# Nanobody substitutions against a bacterial DUF4143 protein

The target is a bacterial DUF4143 domain-containing protein, or possibly one domain of it: MGHILENVVYLELLRRGYDVFVGKVDELEVDFVAMEPKKTIYYQVAASVRDETTLKRELTPLQKITDHYPKIILTLDEDPEADYEGIRRINVLDWLIGTIE

The starting binder is a 118-residue nanobody: QVQLQESGGGLVQPGGSLRLSCIASGRTSSILVMGWFRQVPGKERTFVSGILWKFDRTYYVNSVKGRFTISRDRAKNTVYLQMNSLKPEDTAVYYCAADSSSSPEDYWGQGTQVTVSS

Backbone model:
Amino acid sequence: MGHILENVVYLELLRRGYDVFVGKVDELEVDFVAMEPKKTIYYQVAASVRDETTLKRELTPLQKITDHYPKIILTLDEDPEADYEGIRRINVLDWLIGTIE
Amino acid sequence: QVQLQESGGGLVQPGGSLRLSCIASGRTSSILVMGWFRQVPGKERTFVSGILWKFDRTYYVNSVKGRFTISRDRAKNTVYLQMNSLKPEDTAVYYCAADSSSSPEDYWGQGTQVTVSS
């Protein structure tokens, strides 16, 4: 992991008690797959997704996962939480400090 | 733009200590996260420690927990890495990094060499 934000999110997931993997679904990569015995959550991490090309790039791997486990994009964007047909985009700083889940 | 300048590297014996500093300049009000990476020749940069700029929340990789302490002085736009109980495997170029709300890319310093050798 070559970016500070990805590393901080990884360590926060470990602190929360998850097993964490860098996921690959077919040919697509998912930044983090956070797992407990009966939970799976998929995470993408980016500085911003206000650019539509970047948003599509972050959404595409999550959209191709066929299960119904939660799928979340964490960004530094201060925009209100967004929902893309069940994929949530939330502010990563709020997520890190525990004001949202 | 944000510019980062590291200092404080050097040669130290095993068990010794060094304190790295990284001063941020430019549009520093946009900084949200800062931290340290290190790089050994022939390998990719690896994360060492990070700090949320506005909150008292710190993160460390397991190999440095208990030995390294990250801190910041917001008035001086400076992040520090106190490195205690240094080991030869801590030898690397240490880079300061920052993330901001105004850029999708991390900002990087030029690096400072830390060498731990008897």

The site centres on two helical stretches of the target, Ile4 to Arg15 and Leu93 to Ile97, bordered by loops carrying His3 and Leu76. The nanobody meets it with all three CDR loops and the framework residues Phe37 and Phe47. Numbering is sequential along each chain, not by an antibody scheme.

Every structure and outcome here is computed rather than measured. All substitutions are in the nanobody, and each variant is built on and compared with the baseline, the best design so far.

## Phenylalanine 55 to leucine, tyrosine 59 to lysine

In CDR2, Phe55 rests on target Ile97, while Tyr59 covers target Val8, Leu11 and Glu12 and hydrogen-bonds to that glutamate. The variant ranks far worse. No reliable pose emerges, so blaming the two lost rings is only an inference.

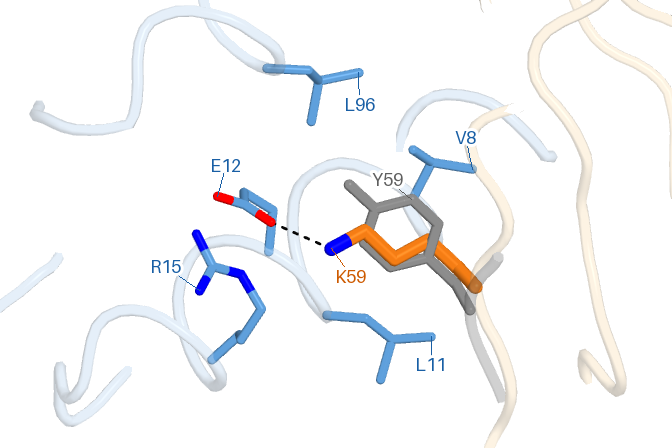
Tyrosine 59 to lysine, with the old side chain gray, the new one orange, and target residues including Val8, Leu11 and Glu12 blue. Dashes in these pictures mark polar contacts in a single prediction; the text goes by what most predictions agree on, which may be fewer bonds.

## Leucine 52 to histidine, aspartate 99 to tyrosine, glutamate 105 to histidine

Leu52 of CDR2 lies against target Leu96. In CDR3, Asp99 meets target Ile4 and Leu76, and Glu105 grazes target His3. This combination ranks far worse, leaving the complex too uncertain to interpret.

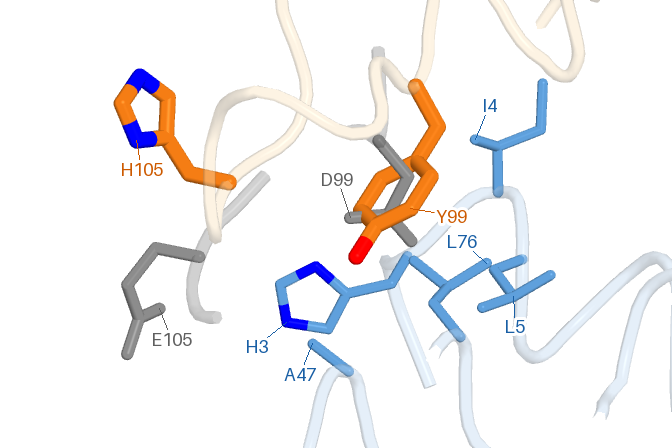
Aspartate 99 to tyrosine and glutamate 105 to histidine, near target His3, Ile4 and Leu76.

## Phenylalanine 55 to tyrosine, aspartate 99 to glutamate

Phe55 touches target Ile97, and Asp99 touches target Ile4 and Leu76. The pair ranks better and becomes the baseline.

Tyr55 keeps the ring's contact, while Glu99 hydrogen-bonds to the backbone of target Ile4 and Leu5. Its extra methylene probably lets the carboxylate reach the amides exposed at the start of the helix, though neither substitution is tested alone. Elsewhere, binder Ala97 gains target Ile4, and binder Arg57 loses its salt bridge to target Glu12.

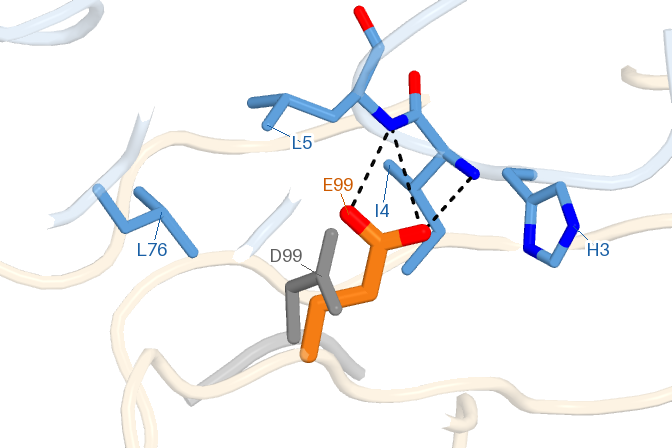
Aspartate 99 to glutamate, beside target His3, Ile4, Leu5 and Leu76.

## Leucine 32 to alanine, serine 101 to arginine, serine 102 to asparagine

Leu32 of CDR1 and Ser101 of CDR3 both contact target Leu76, while Ser102 has no lasting partner. The variant ranks better, and all three substitutions carry forward.

Ala32 still reaches Leu76, and Arg101 forms a salt bridge with target Glu78. Asn102 hydrogen-bonds to target Arg50 and Glu78 and pairs its backbone with that of Leu76. This polar network plausibly anchors CDR3, although the Arg57 salt bridge also returns.

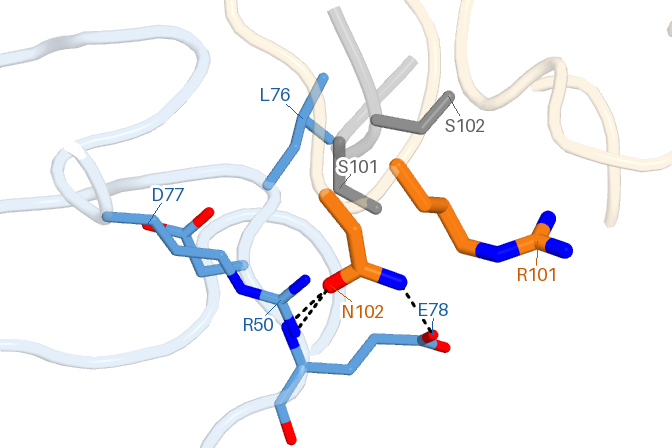
Serine 101 to arginine and serine 102 to asparagine, near target Arg50 and Glu78, with the old binder overlaid on the new pose.

## Serine 100 to isoleucine, asparagine 102 to isoleucine

Ser100 only brushes target Leu76, whereas Asn102 links target Arg50, Leu76 and Glu78. The result ranks worse. Ile100 stays marginal and Ile102 merely skims Arg50, so the lost hydrogen bonds are the likely cost.

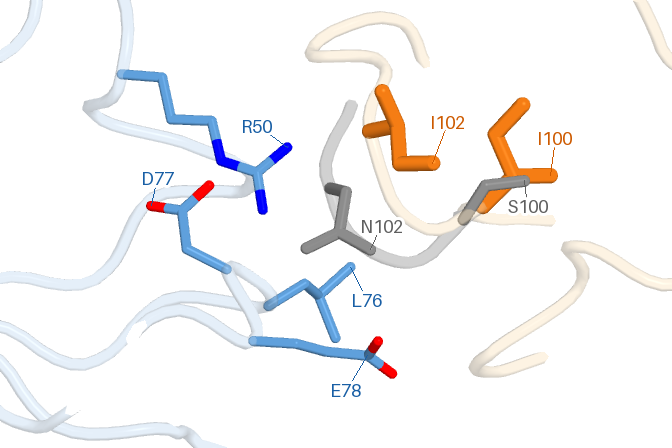
Serine 100 and asparagine 102 to isoleucine, near target Arg50, Leu76 and Glu78.

## Glycine 35 to leucine, leucine 52 to asparagine, arginine 101 to proline

Gly35 lies just within reach of target Ile4, Leu52 meets target Leu96, and Arg101 pairs with target Glu78. Together these substitutions rank far worse. Without a dependable pose, crowding, lost hydrophobic contact and a distorted loop all remain possible.

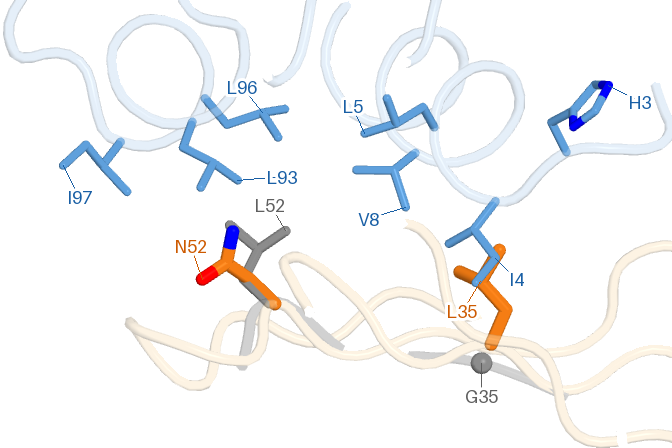
Glycine 35 to leucine and leucine 52 to asparagine, overlaid on the earlier pose near target Ile4 and Leu96.

## Leucine 52 to isoleucine, alanine 98 to tryptophan

Leu52 sits on target Leu96, and Ala98 hardly reaches target Ile4. This variant ranks worse. The contacts are unchanged and do not explain why.

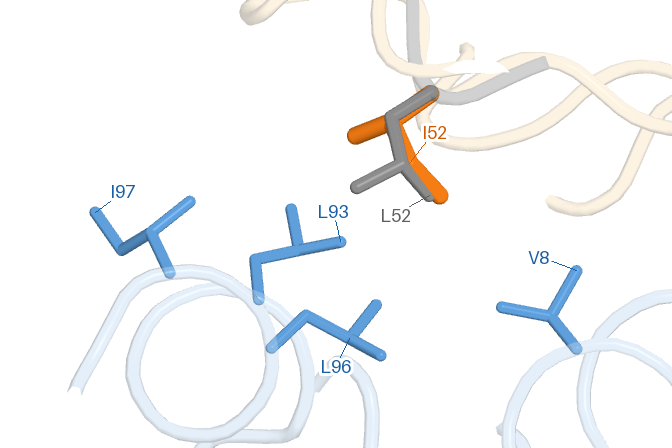
Leucine 52 to isoleucine, among target Val8, Leu93, Leu96 and Ile97.

## Tyrosine 59 to glutamate, asparagine 102 to aspartate, serine 103 to aspartate

Tyr59 hydrogen-bonds to target Glu12, and Asn102 to target Arg50, Leu76 and Glu78. Ser103 skims target Ala47 and Ser48. The three acids rank far worse.

Glu59 puts negative charge beside Glu12, and Asp102 trades its network for a salt bridge to Arg50. Repulsion and lost hydrogen bonds probably both contribute.

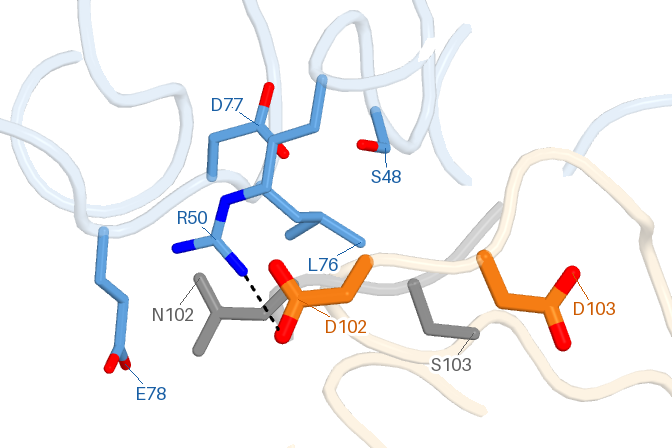
Asparagine 102 and serine 103 to aspartate, near target Ser48, Arg50 and Glu78.

## Valine 33 to isoleucine, serine 100 to leucine, glutamate 105 to aspartate

Val33 of CDR1 contacts target Ile4 and Leu5, Ser100 grazes target Leu76, and Glu105 has no stable partner. Ranking better, this variant becomes the baseline.

Ile33 now spans target Ile4 and Val8, while Leu100 and Asp105 stay peripheral and the Arg57 salt bridge disappears. A closer fit of Ile33 to the helix is plausible, but its effect is not isolated.

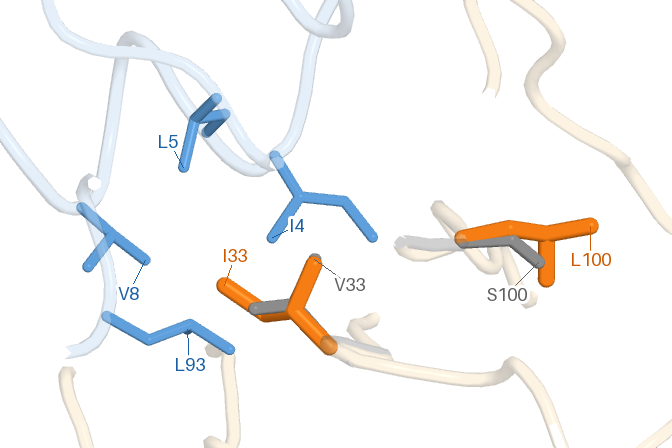
Valine 33 to isoleucine and serine 100 to leucine, with target Ile4, Leu5 and Val8.

## Leucine 52 to glutamate, tyrosine 59 to tryptophan, arginine 101 to serine

Leu52 touches target Leu96, Tyr59 bonds to target Glu12, and Arg101 pairs with target Glu78. The set ranks worse.

Glu52 sets a charge against target Leu93, Trp59 reaches Leu96 but leaves Glu12, and Ser101 cannot make the salt bridge. Any of these could account for the drop.

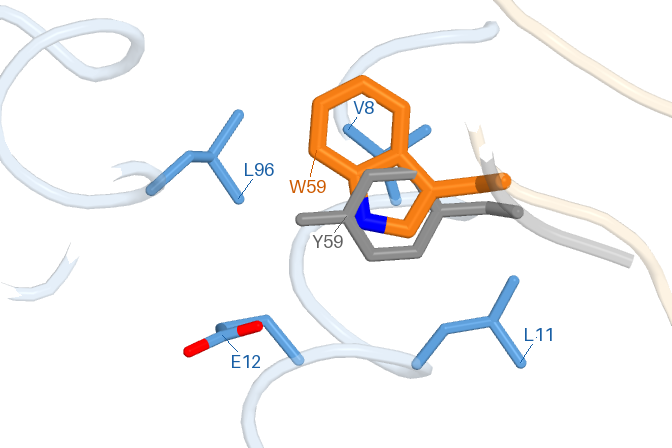
Tyrosine 59 to tryptophan, facing target Val8, Leu11, Glu12 and Leu96.

## Isoleucine 33 to leucine, methionine 34 to leucine, tyrosine 59 to tryptophan

Ile33 meets target Ile4 and Val8, Met34 brushes Ile4, and Tyr59 covers target Val8, Leu11 and Glu12. The variant ranks about the same, so the baseline stands.

Leu33 contacts target Ile4 and Leu5. Trp59 keeps the tyrosine's partners, hydrogen bond included, and adds target Leu96, suggesting that another aromatic donor can serve here.

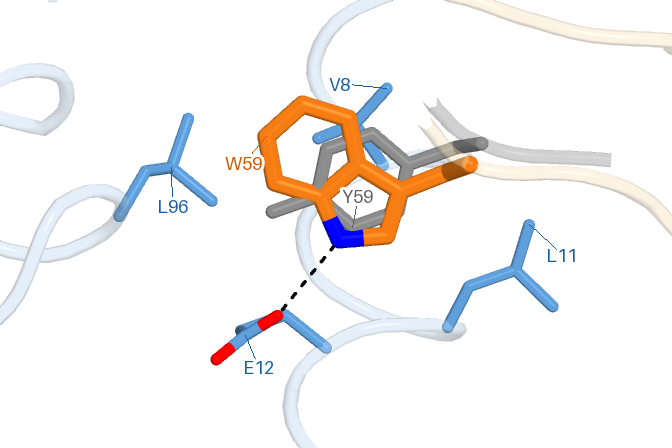
Tyrosine 59 to tryptophan, alongside target Val8, Leu11, Glu12 and Leu96.

## Leucine 52 to isoleucine, tyrosine 55 to lysine, tyrosine 59 to aspartate

Leu52 and Tyr55 rest on target Leu96 and Ile97 respectively, and Tyr59 spans target Val8, Leu11 and Glu12. This one ranks worse. Ile52 and Lys55 keep those partners, but Asp59 retains only Val8, so poorer coverage of the helix probably contributes.

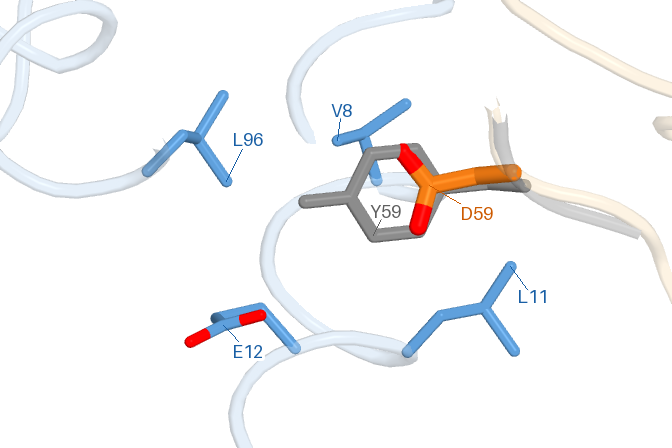
Tyrosine 59 to aspartate, near target Val8, Leu11 and Glu12.

## Tyrosine 55 to arginine, serine 103 to aspartate

Tyr55 leans on target Ile97, and Ser103 lightly touches target Ala47 and Ser48. The pair ranks worse. Those contacts persist, but binder Asn102 loses its backbone hydrogen bond to target Leu76, perhaps reflecting a shift in CDR3.

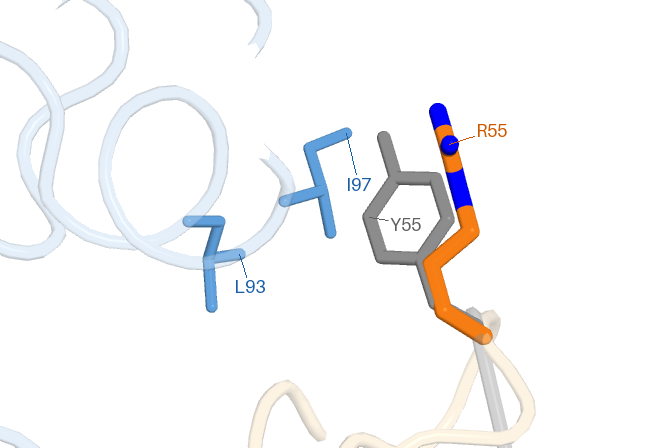
Tyrosine 55 to arginine, beside target Leu93 and Ile97.

## Tyrosine 59 to leucine, glutamate 99 to threonine, arginine 101 to lysine

Tyr59 bonds to target Glu12, Glu99 to the backbone of target Ile4 and Leu5, and Arg101 to target Glu78. The variant ranks worse. Lys101 preserves the salt bridge, but Leu59 and Thr99 both lose the hydrogen bonds, which seems the likelier cause.

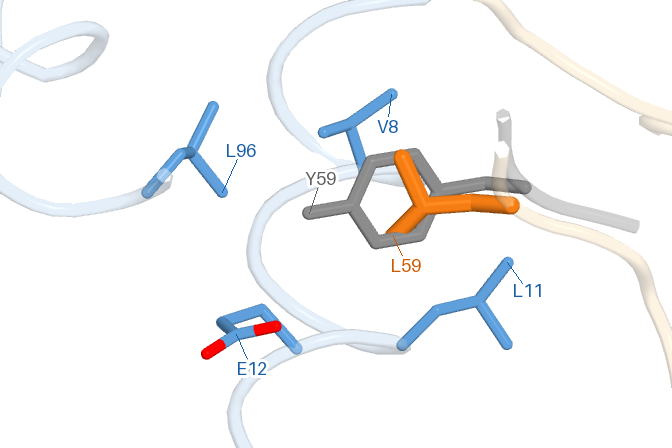
Tyrosine 59 to leucine, near target Val8, Leu11 and Glu12.

## Tyrosine 55 to arginine, arginine 57 to valine, alanine 97 to proline

Tyr55 contacts target Ile97, and Ala97 contacts target Ile4. Arg57 hydrogen-bonds to the backbone of target Leu96 but sits near the like-charged target Arg15. The ranking is essentially unchanged, and the baseline stays.

Arg55 and Pro97 keep their partners, while Val57 makes no lasting contact. Relief from repulsion may offset the lost bond.

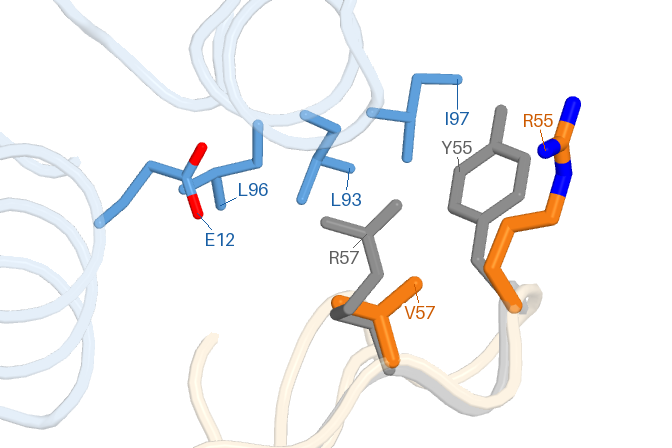
Tyrosine 55 to arginine and arginine 57 to valine, near target Glu12, Leu96 and Ile97.

## Alanine 97 to tryptophan, aspartate 106 to glycine

Ala97 abuts target Ile4, and Asp106 hydrogen-bonds to target His3. These substitutions rank far worse.

Trp97 still meets Ile4, but Gly106 lets go of His3. Binder Ile33, Phe37 and Phe47 lose target Val8, Gly2 and Ile4 respectively, as though the bulky indole wedges the surfaces apart.

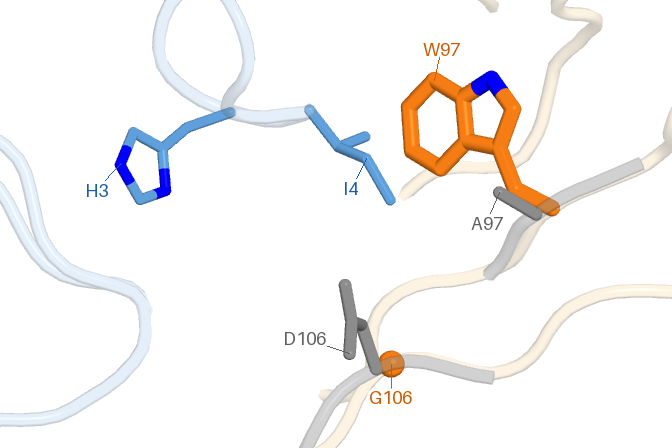
Alanine 97 to tryptophan and aspartate 106 to glycine, beside target His3 and Ile4.

## Serine 103 to valine, proline 104 to leucine

Ser103 grazes target Ala47 and Ser48, and Pro104 rests on Ser48. The variant ranks worse. Its unchanged contacts offer no explanation, though removing proline may loosen the loop.

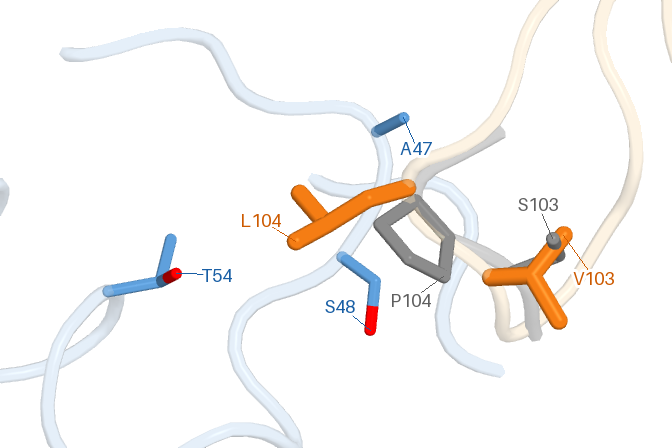
Serine 103 to valine and proline 104 to leucine, near target Ala47, Ser48 and Thr54.

## Glycine 35 to leucine, leucine 52 to asparagine

Gly35 just reaches target Ile4, and Leu52 lies on target Leu96. The result ranks far worse, with no trustworthy pose. On this baseline the pair is damaging even without Pro101, though the two effects remain entangled.

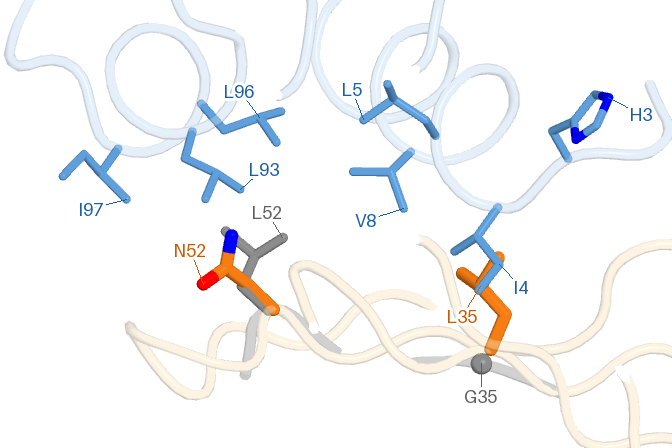
Glycine 35 to leucine and leucine 52 to asparagine, superimposed on the earlier pose near target Ile4, Val8 and Leu96.

## Leucine 52 to tryptophan, tyrosine 55 to arginine, alanine 97 to aspartate

Leu52, Tyr55 and Ala97 touch target Leu96, Ile97 and Ile4 respectively. The combination ranks far worse.

Trp52 spreads onto target Leu76 and Leu93, and Arg55 also reaches Leu93, yet binder Ile33, Phe37 and Phe47 again lose contacts. The charge of Asp97 against Ile4, or the bulk of Trp52, may unseat the nanobody.

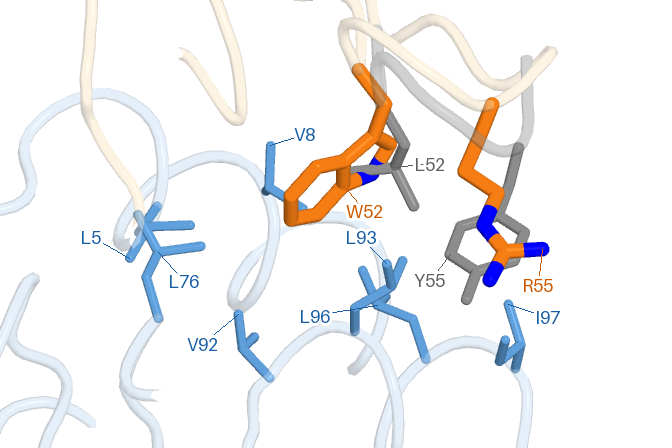
Leucine 52 to tryptophan and tyrosine 55 to arginine, among target Leu76, Leu93, Leu96 and Ile97.

## The best design and what the target wants

The best design is the baseline reached with Ile33, Leu100 and Asp105, which also carries Ala32, Tyr55, Glu99, Arg101 and Asn102. It ranks far better than the start, with a confidently predicted interface.

Its sequence is: QVQLQESGGGLVQPGGSLRLSCIASGRTSSIAIMGWFRQVPGKERTFVSGILWKYDRTYYVNSVKGRFTISRDRAKNTVYLQMNSLKPEDTAVYYCAAELRNSPDDYWGQGTQVTVSS

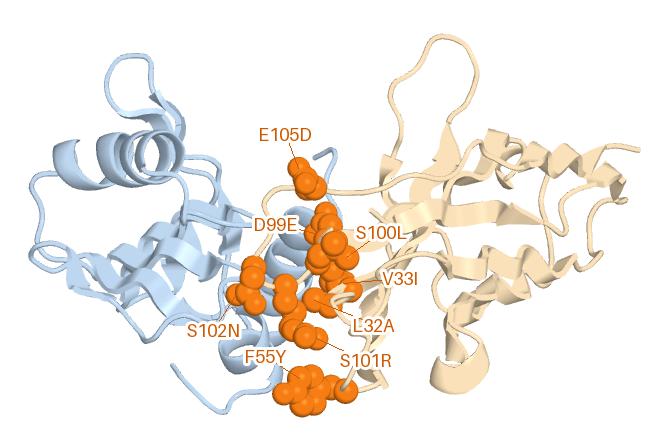
The final complex, with the target pale blue, the binder pale orange, and side chains that differ from the start as orange spheres.

The predictions favor a snug hydrophobic surface around target Ile4, built from binder Phe37, Phe47, isoleucine or leucine at 33, and a compact nonpolar residue at 97. Beside it, they favor Leu52 against target Leu96 and an aromatic at 59 that covers target Val8 and Leu11 while donating a hydrogen bond to Glu12.

In CDR3, the preferred contacts are polar. Glu99 reaches the backbone of target Ile4 and Leu5, Arg101 pairs with target Glu78, Asn102 bridges target Arg50 and Glu78, and Asp106 bonds to target His3. Binder positions 55 and 57 appear more forgiving.

Because the substitutions come in groups, each preference is an inference. With that caution, the predictions argue against bulk at 35, large or charged residues at 97, nonaromatic residues at 59, and replacing Leu52 or the stretch from Asn102 to Pro104.